Point mutations in a minibinder against a Methylomonas STAS/SEC14 domain protein

The target was a STAS/SEC14 domain-containing protein from Methylomonas.

Target sequence, possibly a single domain of the protein: MGYGLKWERIGVVKKFTEKVNDTEFMAATEDVQNNPNFGSILFVINDFSEVNDFEVTPPIIKAYFASVADAYRVNDKVKIAFITQDRELEAQINTFVHSSPLPYRSRVFKSVSEARNWCKGPKFKSP

Starting binder sequence: MSPAERRFREARRRLREIFAANRAGNLDFDAEEILRRLRAGRDYRRENPGAGTFREVLEAPDPP

Folding the sequences together gives this model.
Amino acid sequence: MGYGLKWERIGVVKKFTEKVNDTEFMAATEDVQNNPNFGSILFVINDFSEVNDFEVTPPIIKAYFASVADAYRVNDKVKIAFITQDRELEAQINTFVHSSPLPYRSRVFKSVSEARNWCKGPKFKSP
Amino acid sequence: MSPAERRFREARRRLREIFAANRAGNLDFDAEEILRRLRAGRDYRRENPGAGTFREVLEAPDPP
Repeated sequence: MGYGLKWERIGVVKKFTEKVNDTEFMAATEDVQNNPNFGSILFVINDFSEVNDFEVTPPIIKAYFASVADAYRVNDKVKIAFITQDRELEAQINTFVHSSPLPYRSRVFKSVSEARNWCKGPKFKSP
Repeated sequence: MSPAERRFREARRRLREIFAANRAGNLDFDAEEILRRLRAGRDYRRENPGAGTFREVLEAPDPP
């Protein structure tokens, strides 16, 4: 139970383990969005690959995506990735991604490497 | 207690209520209200570093 933040030069990885609930998910989100470096990063990765009990509720997930849209005013380049190999969790997250205010800013991947590649934006050398 | 601190404590209390209701299966909460409460807490903590982190203030023991 818990999460860790790993700040990288151009992004941050929120790594959750075992169980994640509303409090832990929003605590990690607040830690990132309230950090002075948030305005300069290109990605936020929500890594659920070691989570076996996902308990974040629909009202909180929807509020999270609304908060991401709000954070866009501070950083209009950031992309949000979710890492999971669980097909049911992927489908759940995609439901909220597709209904969010900024669906093109978020995507689910099976690995952190794929997410980093997507967040860097291959169309321009400096995304 | 200042008006700003009172609003912060009210937002914290409301978020704790919502989180507890969600755990009990009541999912009928407006995302815009949740976001408003999150913003109030964030704004206060930015101006008052001693108020504690989001997690520290929400993980206090549940009220009886």

All structures and changes in binding described here were calculated, and only experiments could confirm them.

1. The first round tested F29Y in a binder loop, where the phenylalanine only grazed target P59. Predicted binding was weaker, and the starting design remained the baseline. The tyrosine made the same marginal contact with P59. Its added hydroxyl found no partner on the target, but the contacts offered no clear explanation for the loss.

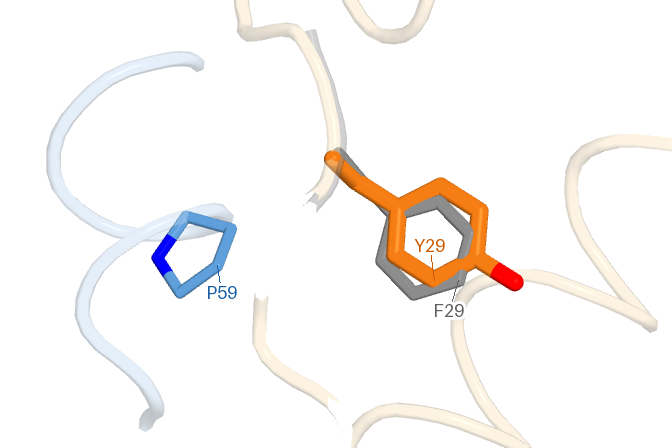
Binder mutation F29Y beside target P59, with the old side chain in gray, the new one in orange and the target in blue. In every panel, a dashed line is a polar contact in that particular model; some don't hold up in repeat predictions, and the text doesn't count them.

2. L35, in helix 2 of the binder, rested against target A66 and S67 and was mutated to histidine. Computed binding went up, so L35H entered the baseline. The histidine kept both contacts and also reached target D70. A polar ring probably suited this patch because it could cover the small alanine while being a better neighbor than leucine for a hydroxyl and a carboxylate.

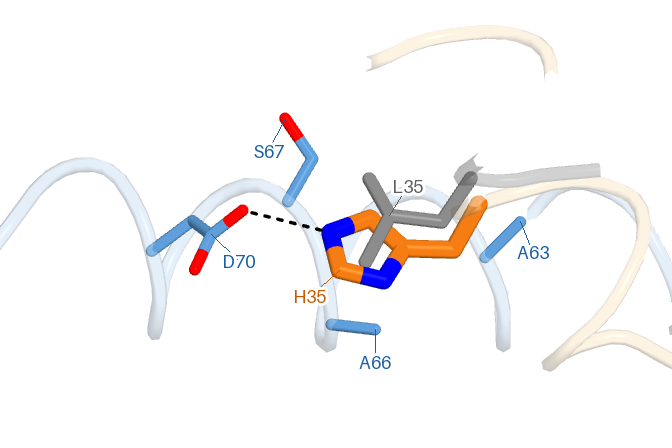
Binder mutation L35H with target A63, A66, S67 and D70.

3. R45K exchanged one positive residue for another in binder helix 2, where the arginine formed a salt bridge with target E30. Predicted affinity was much lower, and the mutation was dropped. The variant could not be placed reliably on the target, leaving its contacts unknown. Charge alone was apparently insufficient here: arginine reaches farther than lysine, and its flat guanidinium group can meet a carboxylate with paired hydrogen bonds.

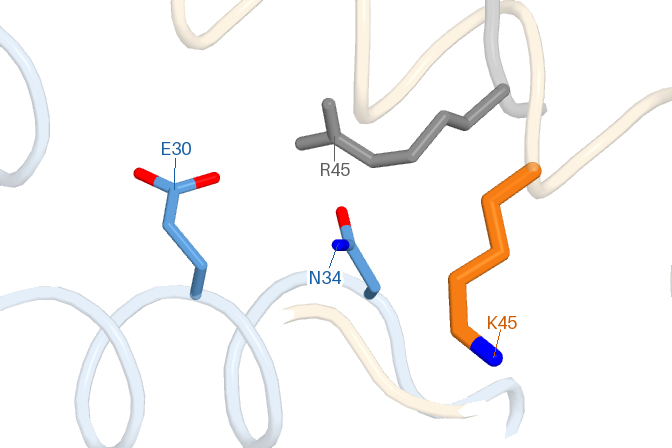
Binder mutation R45K near target E30 and N34.

4. Also in binder helix 2, R39 made a salt bridge with target D70 while lying close to the like charge of target R73. This round tried R39Y. The modelled interaction became far weaker, and the arginine stayed. No dependable binding geometry emerged for the variant. Pairing with D70 may have been worth more than any relief from repulsion by R73, or the rigid ring may have fitted poorly.

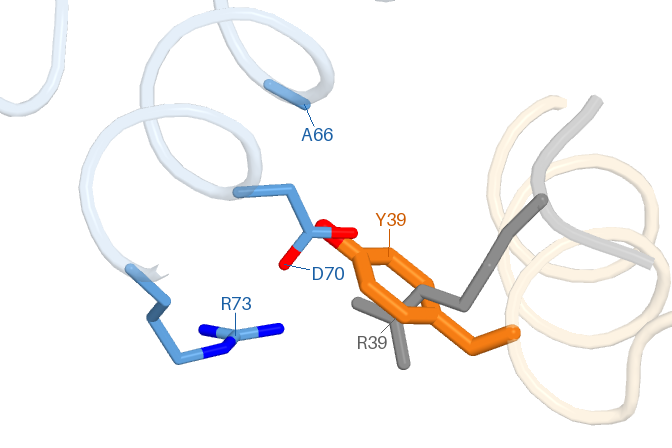
Binder mutation R39Y, overlaid on the baseline's pose, with target A66, D70 and R73.

5. R42Y replaced an arginine in binder helix 2 that formed a salt bridge with target E30, hydrogen-bonded to target Q33 and S67, and leaned on target N34. Computed binding went down sharply, so the baseline was unchanged. The position of the mutant on the target was uncertain. Because the mutation both removed a charge and introduced a large, stiff ring, this round alone could not separate the two possible causes.

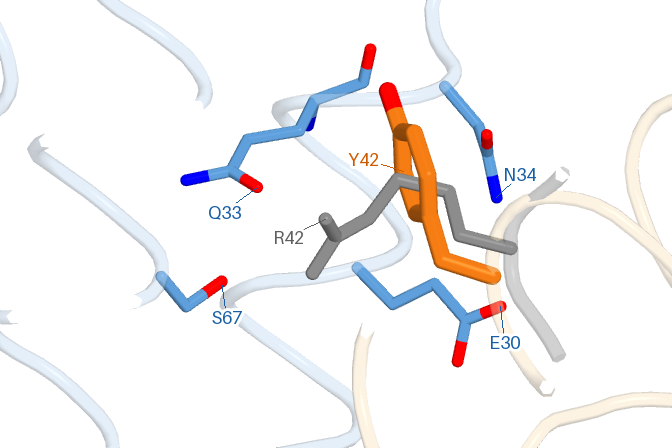
Binder mutation R42Y among target E30, Q33, N34 and S67.

6. In binder helix 1, N22 hydrogen-bonded to target D22 and T57 and also lay against T57. The mutation N22L was predicted to strengthen binding, and it joined L35H in the baseline. Leucine gave up the hydrogen bonds and instead nestled against target T57, P59 and I60. The threonine methyl, proline ring and isoleucine side chain offer a largely nonpolar surface. Covering it probably paid more than the old hydrogen bonds, which had to compete with water.

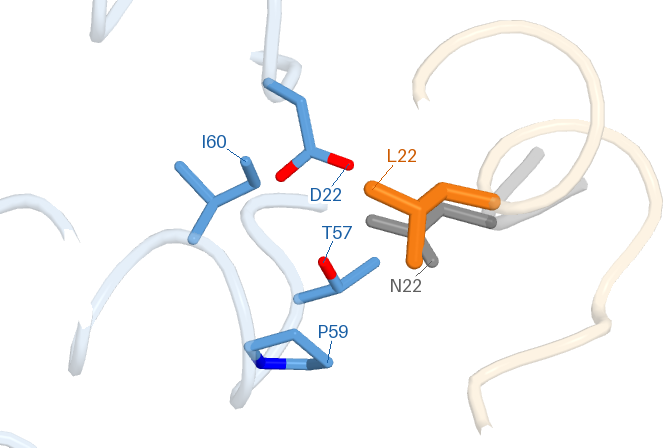
Binder mutation N22L with target D22, T57, P59 and I60.

7. R55M altered binder helix 3, where the baseline's arginine made only glancing contact with target Y3, T23, E24 and A27. Predicted affinity was lower, and R55 was retained. The methionine did settle against target T23 and E24, so closer contact was no guarantee of improvement. One possible reason was the loss of a positive charge near E24, with which R55 had formed a salt bridge in the starting model.

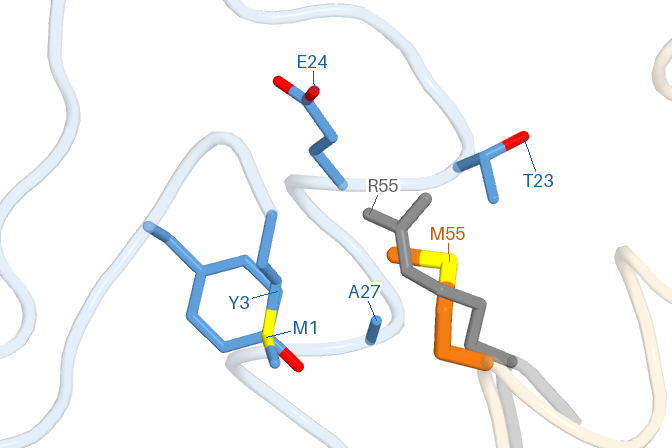
Binder mutation R55M near target Y3, T23, E24 and A27.

8. F19, in binder helix 1, spread its ring across target D22, T23, M26 and I60. With F19V, predicted binding was far weaker, and the phenylalanine was kept. The variant had no trustworthy placement on the target. Valine is also hydrophobic, but it was probably too short to span a patch formed by separate target helices, and its branching near the backbone is less favorable in a helix.

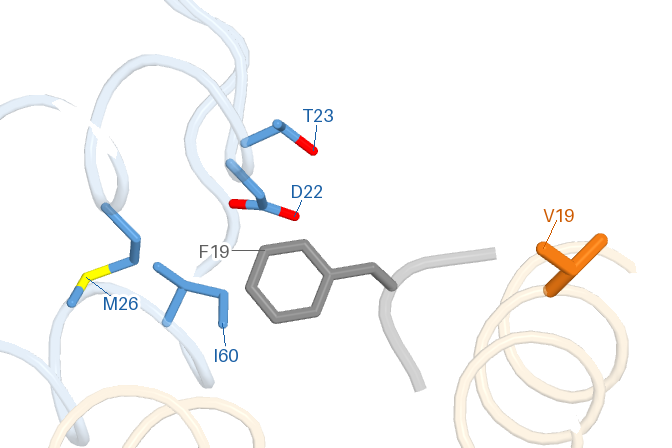
Binder mutation F19V, overlaid on the baseline's pose, with target D22, T23, M26 and I60.

9. L38N put a polar amide into binder helix 2, in place of a leucine that lightly brushed target M26, E30 and A63. This produced a large fall in computed binding and was not carried forward. The resulting complex was too uncertain for its contacts to be read. Despite its light contacts, the leucine may have filled a sheltered space or supported the helix, jobs that asparagine generally does poorly.

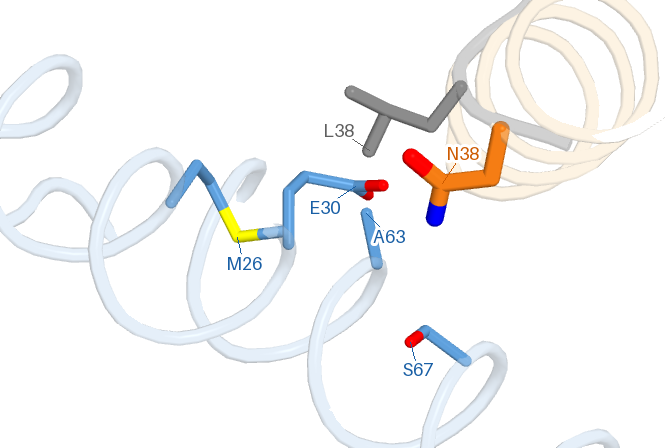
Binder mutation L38N, overlaid on the baseline's pose, with target M26, E30, A63 and S67.

10. F29P returned to the binder loop residue that just reached target P59. The modelled interaction got much weaker, and the baseline held. Proline likewise only skimmed P59, while elsewhere binder F19 lost its packing against target M26. Both tyrosine and proline had now done worse without changing the local contact, which suggested that F29 mattered to the binder's own structure. Proline, by restricting the backbone, could have disturbed the loop more severely.

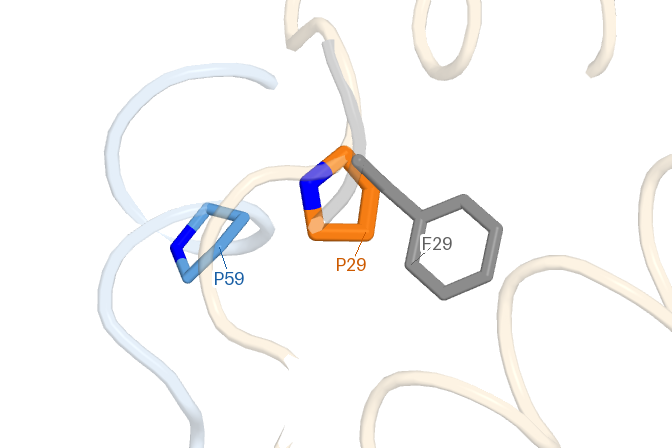
Binder mutation F29P beside target P59.

11. L27, in the same binder loop, sat against target T57 and was changed to its isomer in L27I. Predicted affinity was lower, so leucine stayed. Isoleucine touched both T57 and P59 of the target, but binder F19 again lost its contact with target M26. The different branching may have shifted how the binder sat, although the contacts did not establish a cause.

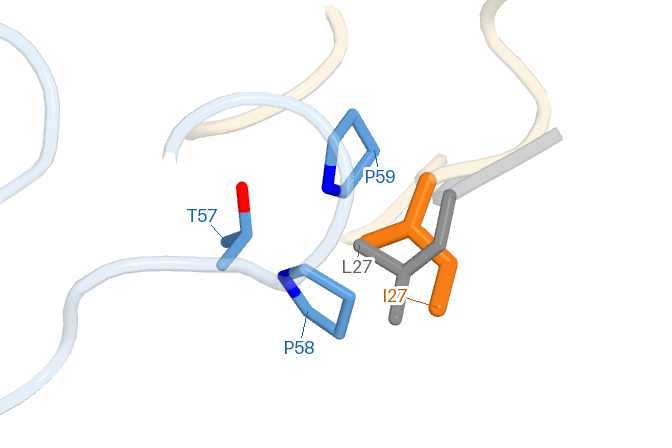
Binder mutation L27I with target T57, P58 and P59.

12. R42H revisited the arginine in binder helix 2, which in the current baseline formed a salt bridge with target E30 and rested on target N34. Computed binding was essentially unchanged, and the mutation was not adopted. Histidine hydrogen-bonded to E30 and N34 and lay against both, as well as target Q33. Binder H35 gained packing with target A63 and binder R39 with target D70, while binder F19 lost it with target M26. The salt bridge thus appeared replaceable, making size or shape the likelier problem with tyrosine.

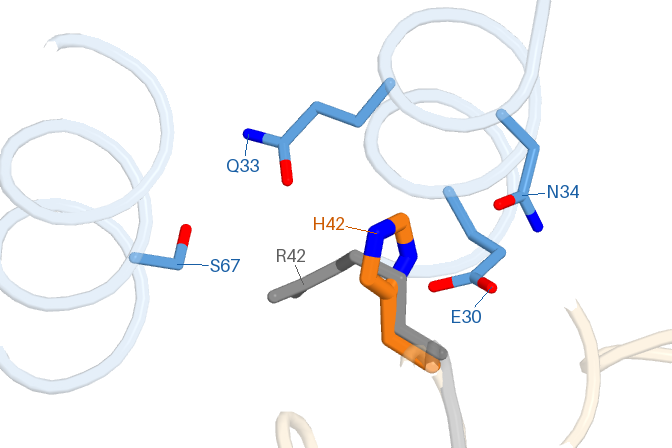
Binder mutation R42H among target E30, Q33, N34 and S67.

13. L22K introduced a positive charge into binder helix 1, where leucine covered target T57, P59 and I60. It was predicted to weaken binding greatly and was discarded. No reliable arrangement of the complex was obtained. Although target D22 offered a negative charge nearby, the likely cost of bringing an ammonium group to a nonpolar patch, and of losing leucine's fit, seemed to dominate.

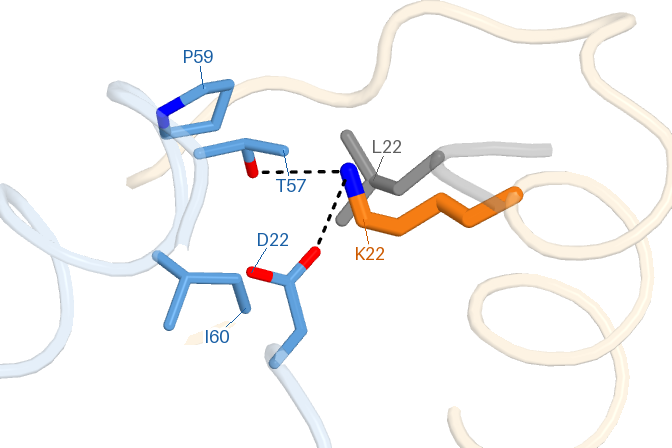
Binder mutation L22K with target D22, T57, P59 and I60.

14. L27A trimmed the binder loop leucine that lay on target T57 to a methyl group. Computed binding went down, leaving the baseline as it was. The alanine no longer packed against T57 and made only faint contact with target P59. Taken with L27I, this suggested that the position benefited from both the reach and the particular shape of leucine.

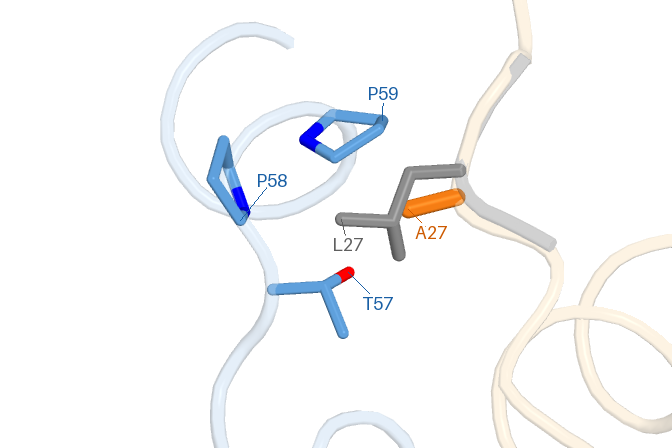
Binder mutation L27A with target T57, P58 and P59.

15. R42M placed a flexible, uncharged side chain in binder helix 2, where arginine paired with target E30 and touched target N34. The modelled interaction got stronger, and R42M was added to L35H and N22L in the baseline. Methionine lay along target E30 and Q33, with a backbone hydrogen bond to N34. New packing appeared from binder H35, R45 and R46 to target D70, E30 and N34, respectively.

   Binder F54 lost contact with target E30, and binder F19 with target M26, so the latter loss was unlikely to explain rounds 10 and 11 by itself. Across the variants at position 42, fit seemed to matter more than charge: slender methionine could adapt to the surface, compact histidine was tolerated, and tyrosine was probably too bulky.

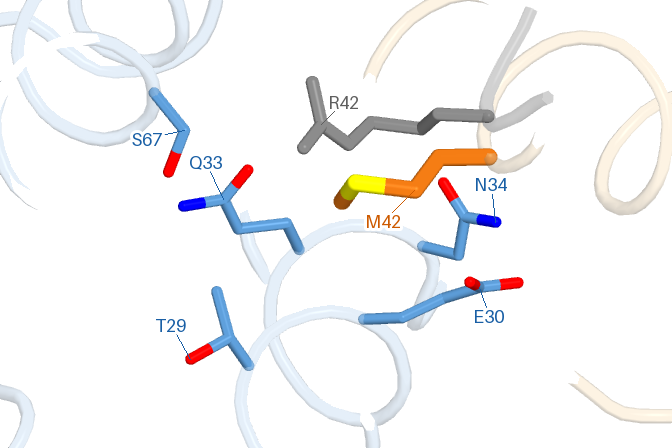
Binder mutation R42M among target T29, E30, Q33, N34 and S67.

16. G41, in binder helix 2, had no consistent contact with the target. After the mutation G41L, predicted binding was weaker, and glycine was kept. Leucine made no lasting contact either, but other residues shifted. Binder H35 gained a hydrogen bond to target D70, binder M42 traded its backbone hydrogen bond to target N34 for packing, and binder F54 regained target E30. Both F19 and F54 came away from target T23. The added bulk may have acted indirectly, by nudging the binder's helices.

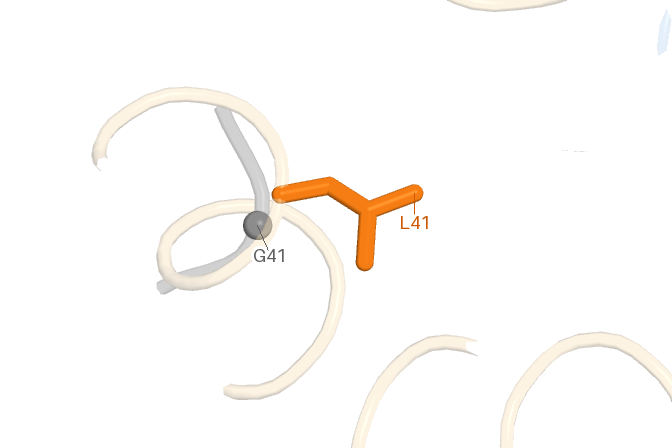
Binder mutation G41L, with no target residue near enough to be drawn.

17. L22S put a small polar residue in binder helix 1, in place of the leucine lying over target T57, P59 and I60. Predicted affinity was far lower, and leucine remained. Serine hydrogen-bonded to target D22 and T57, as the original asparagine had, but lost the nonpolar packing. Leucine had now outperformed asparagine, lysine and serine, supporting the inference that this site rewarded hydrophobic coverage over polar bonding.

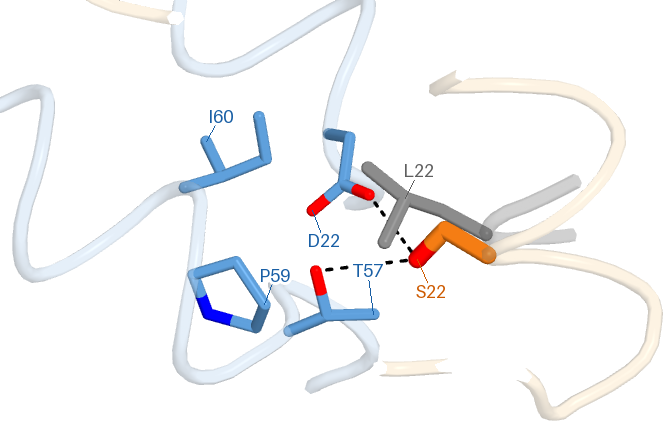
Binder mutation L22S with target D22, T57, P59 and I60.

18. R46E reversed the charge of a residue in binder helix 2 that hydrogen-bonded to target N34 and rested against it. Computed binding went down steeply, and the mutation was rejected. The variant could not be positioned with any certainty. Glutamate is shorter than arginine and lacks its hydrogen-bond donors, and its negative charge may also have been unwelcome in the neighborhood of target E30.

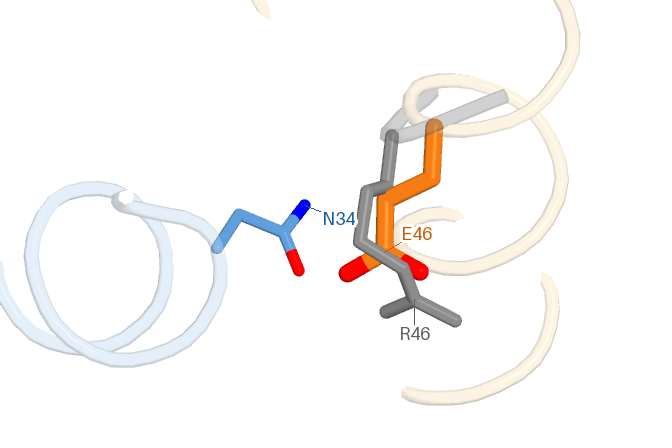
Binder mutation R46E, overlaid on the baseline's pose, with target N34.

The best design overall was the baseline established in round 15, carrying N22L, L35H and R42M. Its predicted binding was much stronger than that of the starting design, and its interface was modelled with confidence.

Final binder sequence: MSPAERRFREARRRLREIFAALRAGNLDFDAEEIHRRLRAGMDYRRENPGAGTFREVLEAPDPP

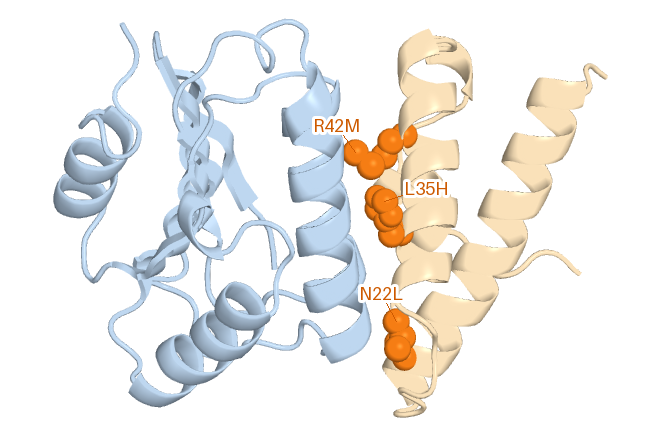
The whole final complex, with the target in pale blue, the binder in pale orange and the side chains from N22L, L35H and R42M as orange spheres.

Taken together, the predictions favored a binder that covered the target's nonpolar surfaces with well-fitted hydrophobic side chains. That meant a large aromatic residue at binder position 19, over target T23 and I60, and leucines at 22 and 27, over target T57 and P59. Binder L38, against target M26, was also strongly preferred to a polar replacement. Binder A31, I34 and F54 added further packing, although no mutation tested them.

Along the more polar part of the target, the predictions favored histidine at binder position 35, beside target S67 and D70, and flexible methionine at 42, along target E30 and Q33. They also favored keeping arginines at binder positions 39, 45 and 46, facing target D70, E30 and N34, respectively.

The changes to avoid, judged by computed binding, were polar residues at binder positions 22 and 38, smaller side chains at 19 and 27, tyrosine at 42, and loss of those arginines, even to lysine at 45. The predictions also favored leaving binder F29, G41 and R55 alone, since little direct contact with the target did not make a position free to change.